# Recognition of a DUF5615 protein by an antibody Fv

The target is a DUF5615 domain-containing protein from Cyanobacteriota, and the sequence shown may be a single domain of it.

Target sequence: MSVKLYMDEHIHRAITSGLRLRGIDVLTVQEDGYKGYPDPIILDRATELRRLLFSQDQDFLIESNRRQAQNIKFAGVIFARQSIVSIGQCIHDLEIIAKLGNYEEFINQV

Starting Fv: VH: QVQLVQSGAEVKKPGASVKVSCKAFGYTFTDYFLHWVRQAPGQGLEWVGWILPAIGMTNYAQKFQGRVTMTRDTSISTAYMELSRLRSDDTAVYYCARRAKTHLGLDIWGQGTMVTVSS VL: DIQMTQSPSSVSASVGDRVTIACRASESIGDLLNWYQQRPGKAPQLLIYAASNLQSGVPSRFSGSGSGTDFTLTINSLQPEDFATYYCQQASDSPRTFGGGTKLEIK

This is the structural model for those sequences.
């Protein structure tokens, strides 16, 4: 199984580059033309593209929880606190998720 | 060859916790999602959640959120499910099941662990 | 949550019969439906994944069909070992949900 990733605009470019070197299909918010858009719109876009959203922004946790409570379908959100999870650890974990996982494992989840 | 072996039956009082183990044999434990599913006596199947052993990532059904914790020890190819604040309607057989590598079916199941919660 | 409704809840049949079990999802799940067999006192076993794909080792008398909301498990030429309870399960959304089961009994 495999799953594609959507990178929040604040994600360090080394994470994106590292994942691409490992053969992971990654699209950034900037490359998609959605830089500066509100979090709900970014999550809607990830859902439309069937990509897991990777973010270090706690606002996506809040938006995800709101959608769960309201039964609104959304793409899975993977959250990593920047102060705790290193760039190298992010690349390692995201590679495993992308190679082993499937979009449906993460739908409506954070 | 490929199998999941679970810990033995447990009898608990309401309010206690239970921890069920699930040991993998004959395959690379860290390459597969592992799900937990329960079945109350005479009832159907209910999904509890999954763990991805390679990185310890978990996902729980909302009804168990706050009461269930799934963990693993990759050095002994073993997953654990702990359920706290037990009540009588938690009485069930608890299964661990491996998700297939190339599809979303649960292709290998443990033998089940009966957990009885009685006052 | 996606509700899965199985029918019938039980069926009596003879060896050699053809049996059809229905499963309906409360919303479209594409083809992301699995079928499991559970013999009394045993763990479930995967029969069919993604609506119509036979799991390795499962006899060819089992088949699955359907997409969207309506799915069918068919057993052609029923054998004595097929008397069990059958469950459908959607894998389209979280939480995963199962049908209520169909008990297949010997006539």
């Amino acid at each position: 199984m495999s799953v594609k990733l959507y990178m929040d605009e604040h994600i360090h470019r080394a994470i994106t580059s590292g994942l691409r070197l490992r053969g992971i299909d990654v699209l950034t918010v900037q490359e998609d033309g959605y830089k500066g858009y509100p979090d709900p719109i970014i999550l809607d876009r990830a859902t439309e593209l069937r990509r897991l959203l990777f973010s270090q922004d706690q606002d996506f946790l809040i938006e995800s929880n709101r959608r769960q409570a309201q039964n609104i379908k959304f793409a899975g959100v993977i959250f990593a606190r920047q102060s705790i999870v290193s760039i190298g650890q992010c690349i390692h974990d995201l590679e495993i998720i992308a190679k082993l996982g499937n979009y449906e494992e993460f739908i409506n989840q954070v | 060859q490929v199998q999941l072996v679970q810990s033995g039956a447990e009898v608990k009082k309401p309010g206690a916790s239970v921890k069920v183990s699930c040991k993998a044999f004959g395959y690379t434990f860290t390459d597969y999602f592992l799900h937990w599913v329960r079945q109350a006596p005479g009832q159907g199947l209910e999904w509890v959640g999954w763990i991805l052993p390679a990185i310890g990532m978990t996902n729980y059904a909302q009804k168990f959120q706050g009461r269930v914790t799934m963990t693993r020890d990759t050095s002994i190819s073993t997953a654990y499910m702990e359920l706290s604040r037990l009540r009588s309607d938690d009485t069930a057989v608890y299964y661990c099941a491996r998700r297939a590598k190339t599809h979303l079916g649960l292709d290998i199941w443990g033998q089940g662990t009966m957990v009885t919660v009685s006052s | 949550d996606i509700q899965m409704t199985q029918s019938p809840s039980s069926v009596s049949a003879s060896v050699g019969d053809r049996v059809t079990i229905a499963c309906r999802a409360s919303e479209s799940i594409g083809d992301l439906l699995n079928w499991y067999q559970q013999r009394p006192g045993k763990a479930p076993q995967l029969l069919i994944y993604a609506a119509s794909n036979l799991q390795s080792g499962v006899p060819s008398r089992f088949s699955g069909s359907g997409s969207g909301t309506d799915f069918t498990l068919t057993i052609n030429s029923l054998q004595p070992e097929d008397f069990a309870t059958y469950y459908c399960q959607q894998a389209s959304d979280s939480p995963r949900t199962f049908g209520g089961g169909t008990k297949l009994e010997i006539k």

The site comprises helical residues from Asp93 to Phe106, the strand residues Val77 and Ile78, and loops bearing Met1, Lys73, Gly101, Asn102 and Ile107 to Val110. Numbering is sequential along each chain rather than by an antibody scheme, and binder residues are marked heavy or light.

All structures and binding changes here come from computational prediction, not from measurement. Each mutant is made from, and compared with, the best design so far, called the template.

## 1. Light N53S

Light Asn53, in CDR-L2, has no steady contact with the target. With N53S, predicted affinity is retained, and the template stays as it is. Serine finds no partner either, which probably explains the indifference.

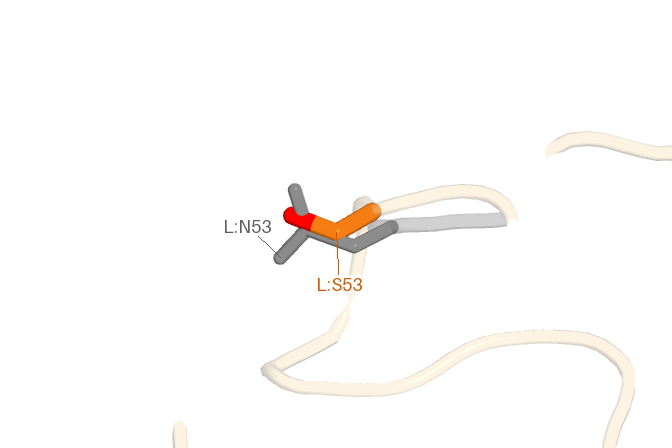
Light N53S, with the old side chain gray and the new orange; target residues, blue in other close-ups, are too distant to appear. Throughout, dashed lines are the polar contacts of just the one model drawn; some don't hold up in repeat predictions, and the text doesn't count them.

## 2. Heavy M57R

Heavy Met57, in CDR-H2, rests against target Ile97. The modelled interface after M57R is plausibly more stable, and this mutant becomes the template. Arginine lies against target Phe106 instead. Its long chain and flat guanidinium group may suit that aromatic neighbour.

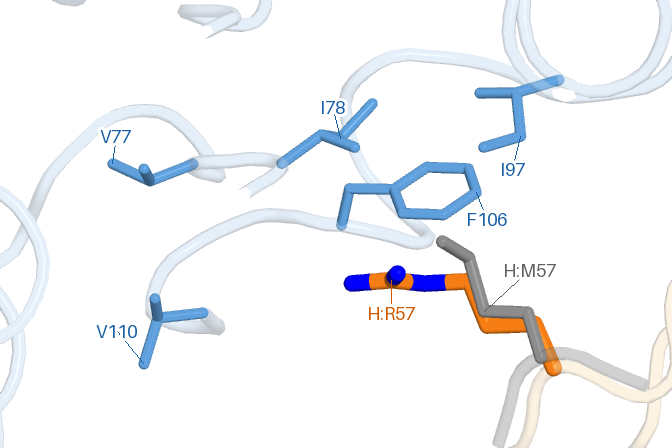
Heavy M57R with target Val77, Ile78, Ile97, Phe106 and Val110.

## 3. Heavy F33N

Heavy Phe33, in CDR-H1, sits against target Leu100, Gly101, Glu105 and Phe106. F33N sends predicted binding far below the template's. Asparagine hydrogen-bonds to target Glu105 but gives up the ring's packing, and hydrogen bonds to target Met1 and Asn108 disappear elsewhere. A small amide apparently cannot replace a broad nonpolar surface, even with a few new contacts from other residues.

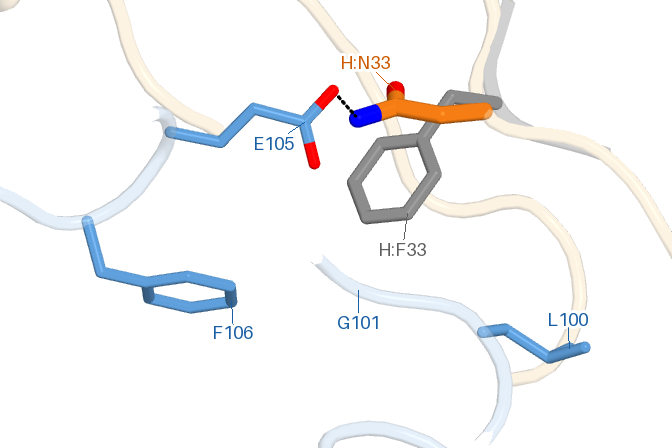
Heavy F33N with target Leu100, Gly101, Glu105 and Phe106.

## 4. Heavy R57Y+R99K

Heavy Arg57 contacts target Phe106. Heavy Arg99, in CDR-H3, lies against target Met1 and Glu105, forms a salt bridge with the latter and hydrogen-bonds to the Leu100 backbone. With R57Y+R99K, predicted affinity is greatly diminished.

Tyrosine only grazes target Ile78 and Ile97. Lysine keeps the salt bridge and bonds to target Asn102, but loses Met1 and Leu100. Charge alone may not reproduce what arginine does, although either substitution could cause the loss.

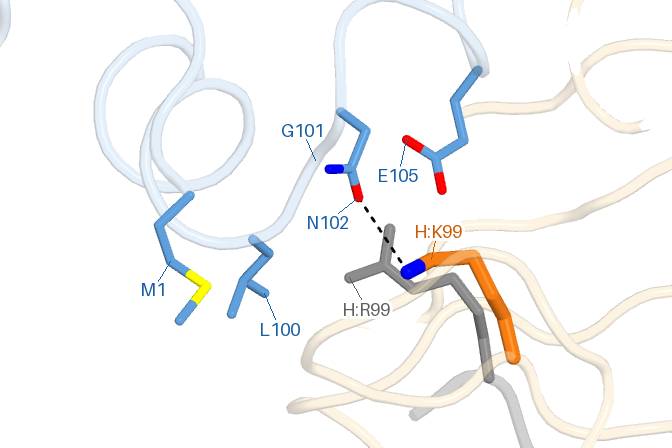
Heavy R99K with target Met1, Leu100, Gly101, Asn102 and Glu105.

## 5. Light I29V

Light Ile29, in CDR-L1, makes no lasting target contact. The modelled interface after I29V is plausibly as stable as before, and the template is unchanged. Valine also stays clear of the target, so the missing methyl group seems unimportant.

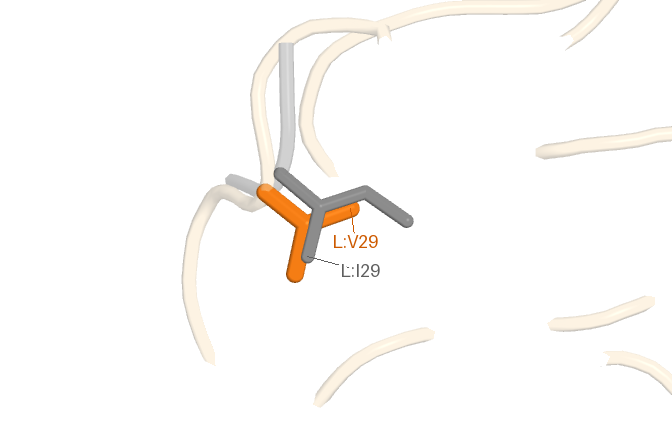
Light I29V, with no target residue near enough to draw.

## 6. Heavy H103L+L104R

In CDR-H3, heavy His103 brushes target Met1, while heavy Leu104 packs against Met1 and Asn102. H103L+L104R brings predicted binding down from the template's. The new leucine reaches target Asn102, but the arginine has no steady partner, and heavy Lys101 loses its backbone bond to Met1. A looser hold on the target's amino terminus is a likely cause.

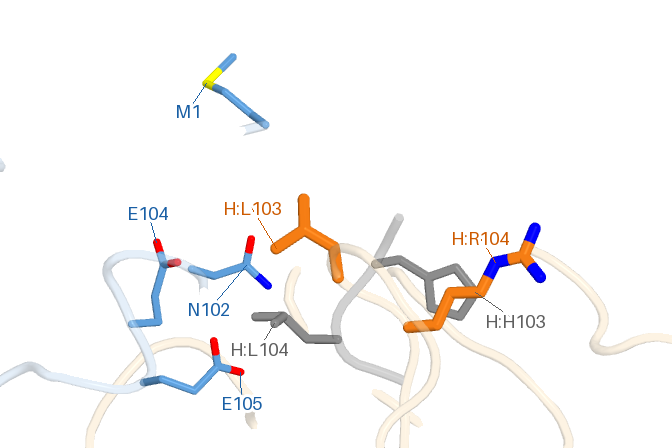
Heavy H103L+L104R with target Met1, Asn102, Glu104 and Glu105.

## 7. Heavy F33V+H103M

Heavy Phe33 covers target Leu100, Gly101, Glu105 and Phe106, whereas heavy His103 scarcely reaches Met1. With F33V+H103M, predicted affinity falls sharply. Valine only skims target Leu100 and Glu105, and methionine makes no steady contact. Heavy Leu52 gains packing on the target helix, but CDR-H3 loses contacts with Met1. Valine is probably too short to replace the ring, though its effect is not isolated.

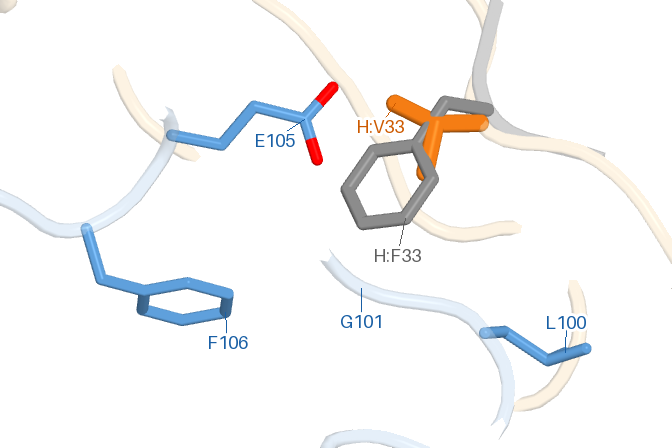
Heavy F33V with target Leu100, Gly101, Glu105 and Phe106.

## 8. Heavy F33R+R57M

Heavy Phe33 and heavy Arg57 both touch target Phe106, and the ring also covers Leu100, Gly101 and Glu105. The modelled interface after F33R+R57M is plausibly far less stable. The Fv cannot be placed reliably, so no contacts explain the result. Undoing M57R and putting a charge in place of the ring may both contribute.

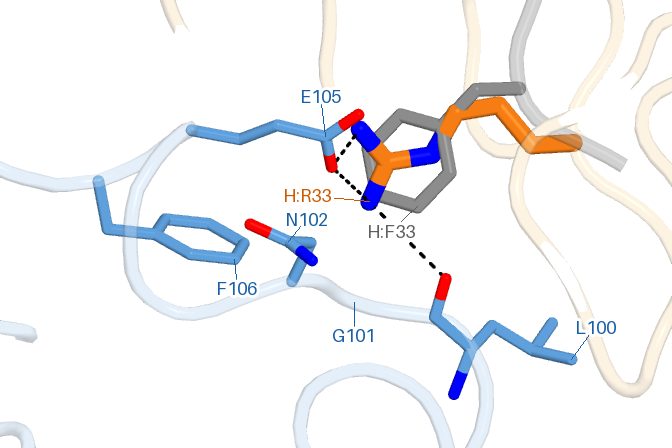
Heavy F33R with target Leu100, Gly101, Asn102, Glu105 and Phe106.

## 9. Heavy K101S + light A91L

Heavy Lys101, in CDR-H3, shares a backbone-to-backbone hydrogen bond with target Met1, and light Ala91, in CDR-L3, grazes target Glu104. K101S+A91L raises predicted binding, and both substitutions enter the template.

Serine and leucine keep those same contacts. Elsewhere, heavy Leu52 meets target Ile96 and light Arg96 bonds to the target Glu105 backbone, while heavy Trp50 leaves Glu105. The gain may reflect a subtle resettling of the loops and cannot be assigned to either substitution.

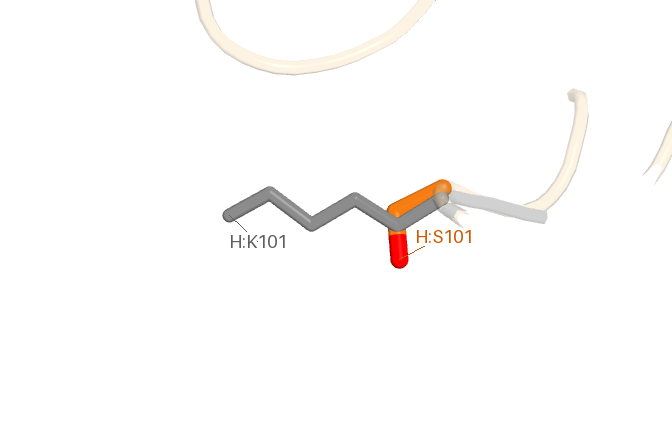
Heavy K101S, with no target residue drawn.

## 10. Heavy T102S+H103N

Heavy Thr102 and heavy His103, in CDR-H3, have only glancing contact with target Met1. With T102S+H103N, predicted affinity is retained, and the template stands. Serine and asparagine touch Met1 just as lightly, suggesting that these side chains contribute little.

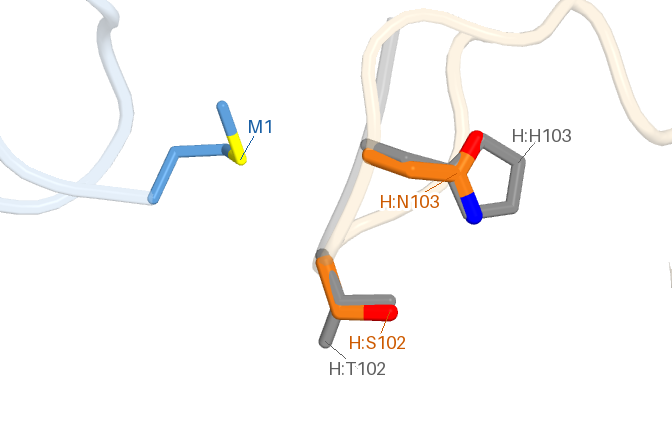
Heavy T102S+H103N with target Met1.

## 11. Heavy T58I

Heavy Thr58, in CDR-H2, has no regular target partner. The modelled interface after T58I is plausibly as stable as before, and the substitution is not kept. Isoleucine is equally uninvolved, perhaps because this position faces away from the target.

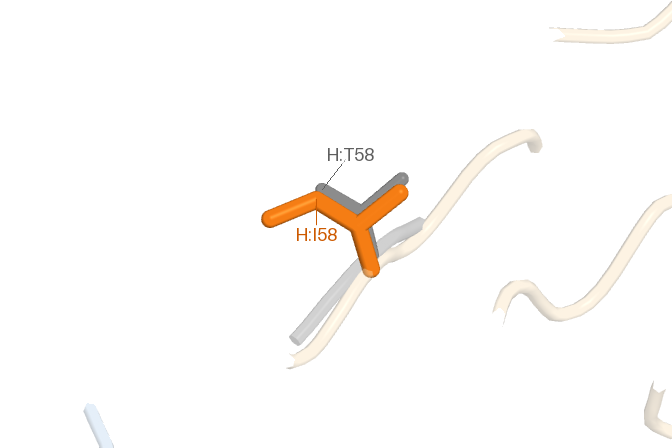
Heavy T58I, with no target residue within drawing range.

## 12. Heavy N59W + light D93Y

Heavy Asn59, in CDR-H2, touches and hydrogen-bonds to target Gln109, and light Asp93, in CDR-L3, bonds to target Asn108. N59W+D93Y drops predicted binding far below the template's.

Tryptophan lies against target Gln109 and Val110, and tyrosine against Lys73, but both hydrogen bonds are gone. So are the bond from heavy Ser101 to target Met1 and the salt bridge from light Glu27 to target Lys73. Added bulk seems a poor exchange for polar pairing at this edge.

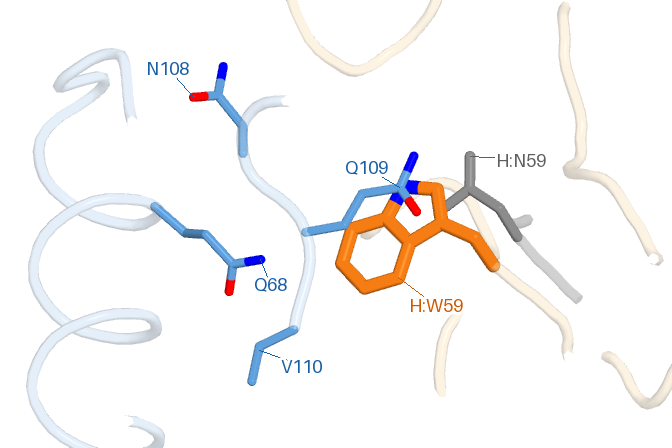
Heavy N59W with target Gln68, Asn108, Gln109 and Val110.

## 13. Light S94G+P95Q

In the template, neither light Ser94 nor light Pro95, both in CDR-L3, contacts the target steadily. With S94G+P95Q, predicted affinity improves, and the pair is carried forward.

Glycine just reaches target Glu104 and Ile107, and glutamine has no lasting contact. However, heavy Arg57 now bonds to the target Val77 backbone, the light Ser92 backbone bonds to target Lys73, and heavy Trp50 regains target Glu105. The light chain gives up a salt bridge to target Lys73 and hydrogen bonds to Asn108 and Glu104. Adding glycine and removing proline may free the loop to allow a better overall fit.

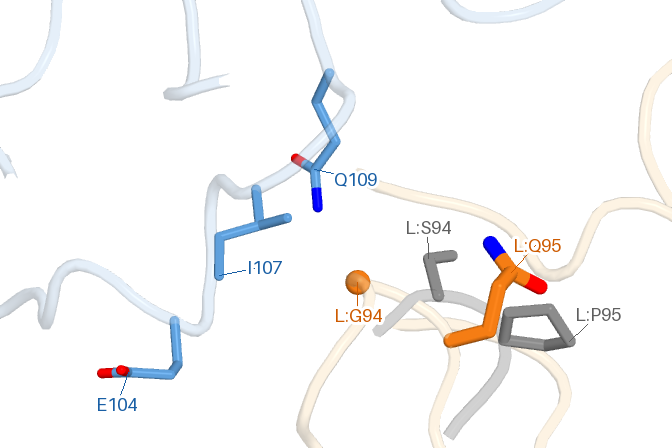
Light S94G+P95Q with target Glu104, Ile107 and Gln109.

## 14. Heavy F33K+L104H

Heavy Phe33 still covers target Leu100, Gly101, Glu105 and Phe106, and heavy Leu104 now touches Met1, Asn102 and Glu105. The modelled interface after F33K+L104H is plausibly much less stable. The arrangement is too uncertain for contacts to be read. Replacing two nonpolar packing residues with polar ones is a possible cause.

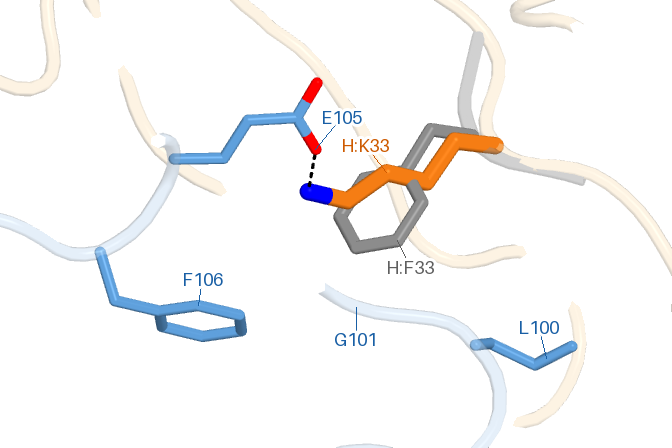
Heavy F33K with target Leu100, Gly101, Glu105 and Phe106.

## 15. Heavy I55V + light L32V

Heavy Ile55, in CDR-H2, rests on target Asp93, Ile96 and Ile97, and light Leu32, in CDR-L1, on target Glu104. I55V+L32V leaves predicted binding flat and the template unchanged. The valines keep all these partners except Ile97, which heavy Leu52 picks up, perhaps in compensation. Heavy Trp50 loses target Glu105 without evident cost.

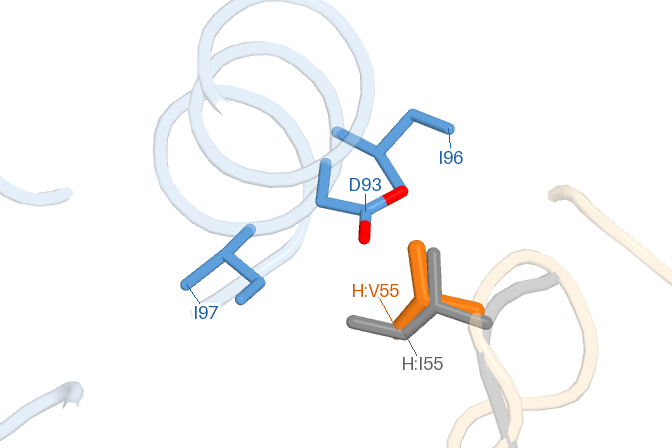
Heavy I55V with target Asp93, Ile96 and Ile97.

## 16. Heavy F33H

Heavy Phe33 spans target Leu100, Gly101, Glu105 and Phe106. With F33H, predicted affinity is greatly diminished. Histidine retains only the Glu105 contact. An aromatic ring as such appears insufficient, and the size and nonpolar character of phenylalanine probably both matter.

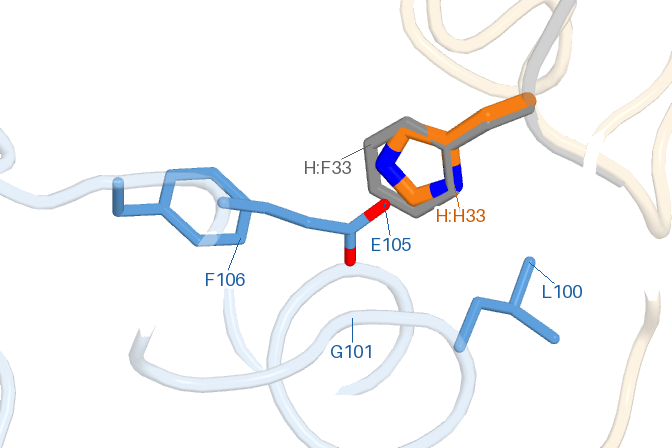
Heavy F33H with target Leu100, Gly101, Glu105 and Phe106.

## 17. Heavy R57Y+R99N

Heavy Arg57 engages target Phe106 and the Val77 backbone, while heavy Arg99 holds target Met1, Leu100 and Glu105. The modelled interface after R57Y+R99N is plausibly far less stable.

Tyrosine bonds to the backbones of target Val77 and Phe79 and lies against Ile78, Phe106 and Val110, but asparagine holds nothing steadily. The Fv shifts, forming some new contacts while heavy Ile55 leaves target Ile96 and Ile97. Losing the heavy Arg99 network may outweigh the gains, although tyrosine could share the blame.

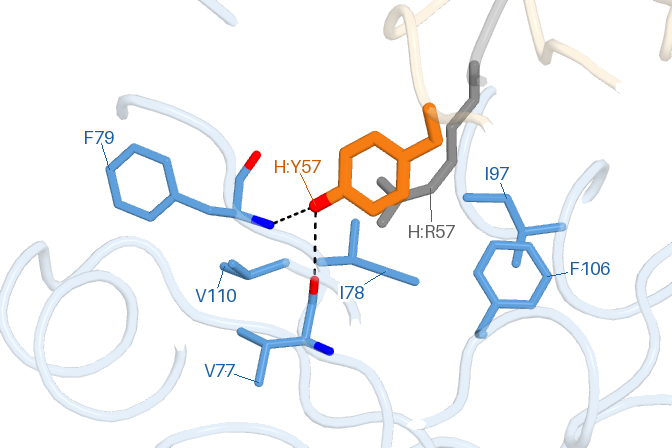
Heavy R57Y with target Val77, Ile78, Phe79, Ile97, Phe106 and Val110.

## 18. Heavy R57F + light S92I

Heavy Arg57 contacts target Val77 and Phe106, and light Ser92, in CDR-L3, bonds to target Lys73 through both backbone and side chain. R57F+S92I takes predicted binding steeply down. Phenylalanine settles on target Ile97, while isoleucine merely brushes target Lys73, Glu104 and Ile107. Neither new side chain can hydrogen-bond, and the lost polar links probably account for the decline.

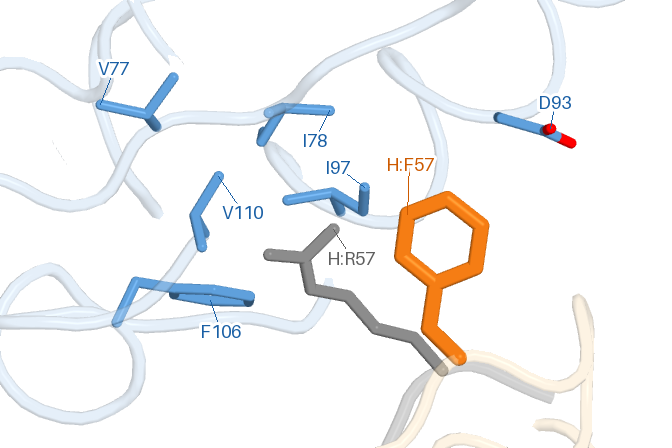
Heavy R57F with target Val77, Ile78, Asp93, Ile97, Phe106 and Val110.

## The resulting Fv

The best design is mutant 13, which carries heavy M57R+K101S and light A91L+S94G+P95Q. Its predicted binding is far better than that of the starting Fv, and its interface is modelled with confidence.

Final Fv: VH: QVQLVQSGAEVKKPGASVKVSCKAFGYTFTDYFLHWVRQAPGQGLEWVGWILPAIGRTNYAQKFQGRVTMTRDTSISTAYMELSRLRSDDTAVYYCARRASTHLGLDIWGQGTMVTVSS VL: DIQMTQSPSSVSASVGDRVTIACRASESIGDLLNWYQQRPGKAPQLLIYAASNLQSGVPSRFSGSGSGTDFTLTINSLQPEDFATYYCQQLSDGQRTFGGGTKLEIK

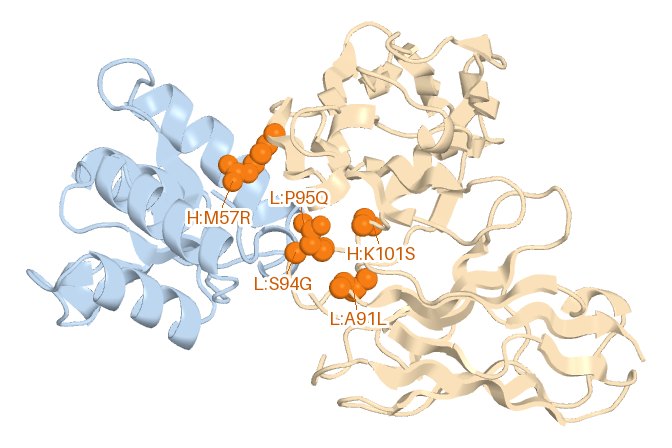
The final complex, with the target pale blue, the binder pale orange and side chains that differ from the start as orange spheres.

## What this target wants from a binder

The predictions most clearly favor phenylalanine at heavy 33, over target Leu100, Gly101, Glu105 and Phe106. Asparagine or histidine alone is very costly there, and the pairs containing valine, arginine or lysine also fare very poorly. Heavy Trp50, Ala54 and Ile55 extend the packing along the target's helical surface, and light Leu32 covers target Glu104. Valines at heavy 55 and light 32 are tolerated together.

Arginine is favored over methionine at heavy 57, where it reaches target Phe106 and, in the final design, the Val77 backbone. Paired substitutions suggest, less directly, keeping heavy Arg99 for target Glu105 and Leu100, and nonpolar heavy Leu104 beside target Met1. The backbone bond from heavy 101 to Met1 persists in every template.

Near target Lys73, Asn108 and Gln109, the predictions favor small polar residues at heavy 59, light 92 and light 93, with glycine and glutamine at light 94 and 95. They argue against replacing the heavy 33 ring, and against trading hydrogen-bonding residues for bulky nonpolar ones, even where new contacts appear.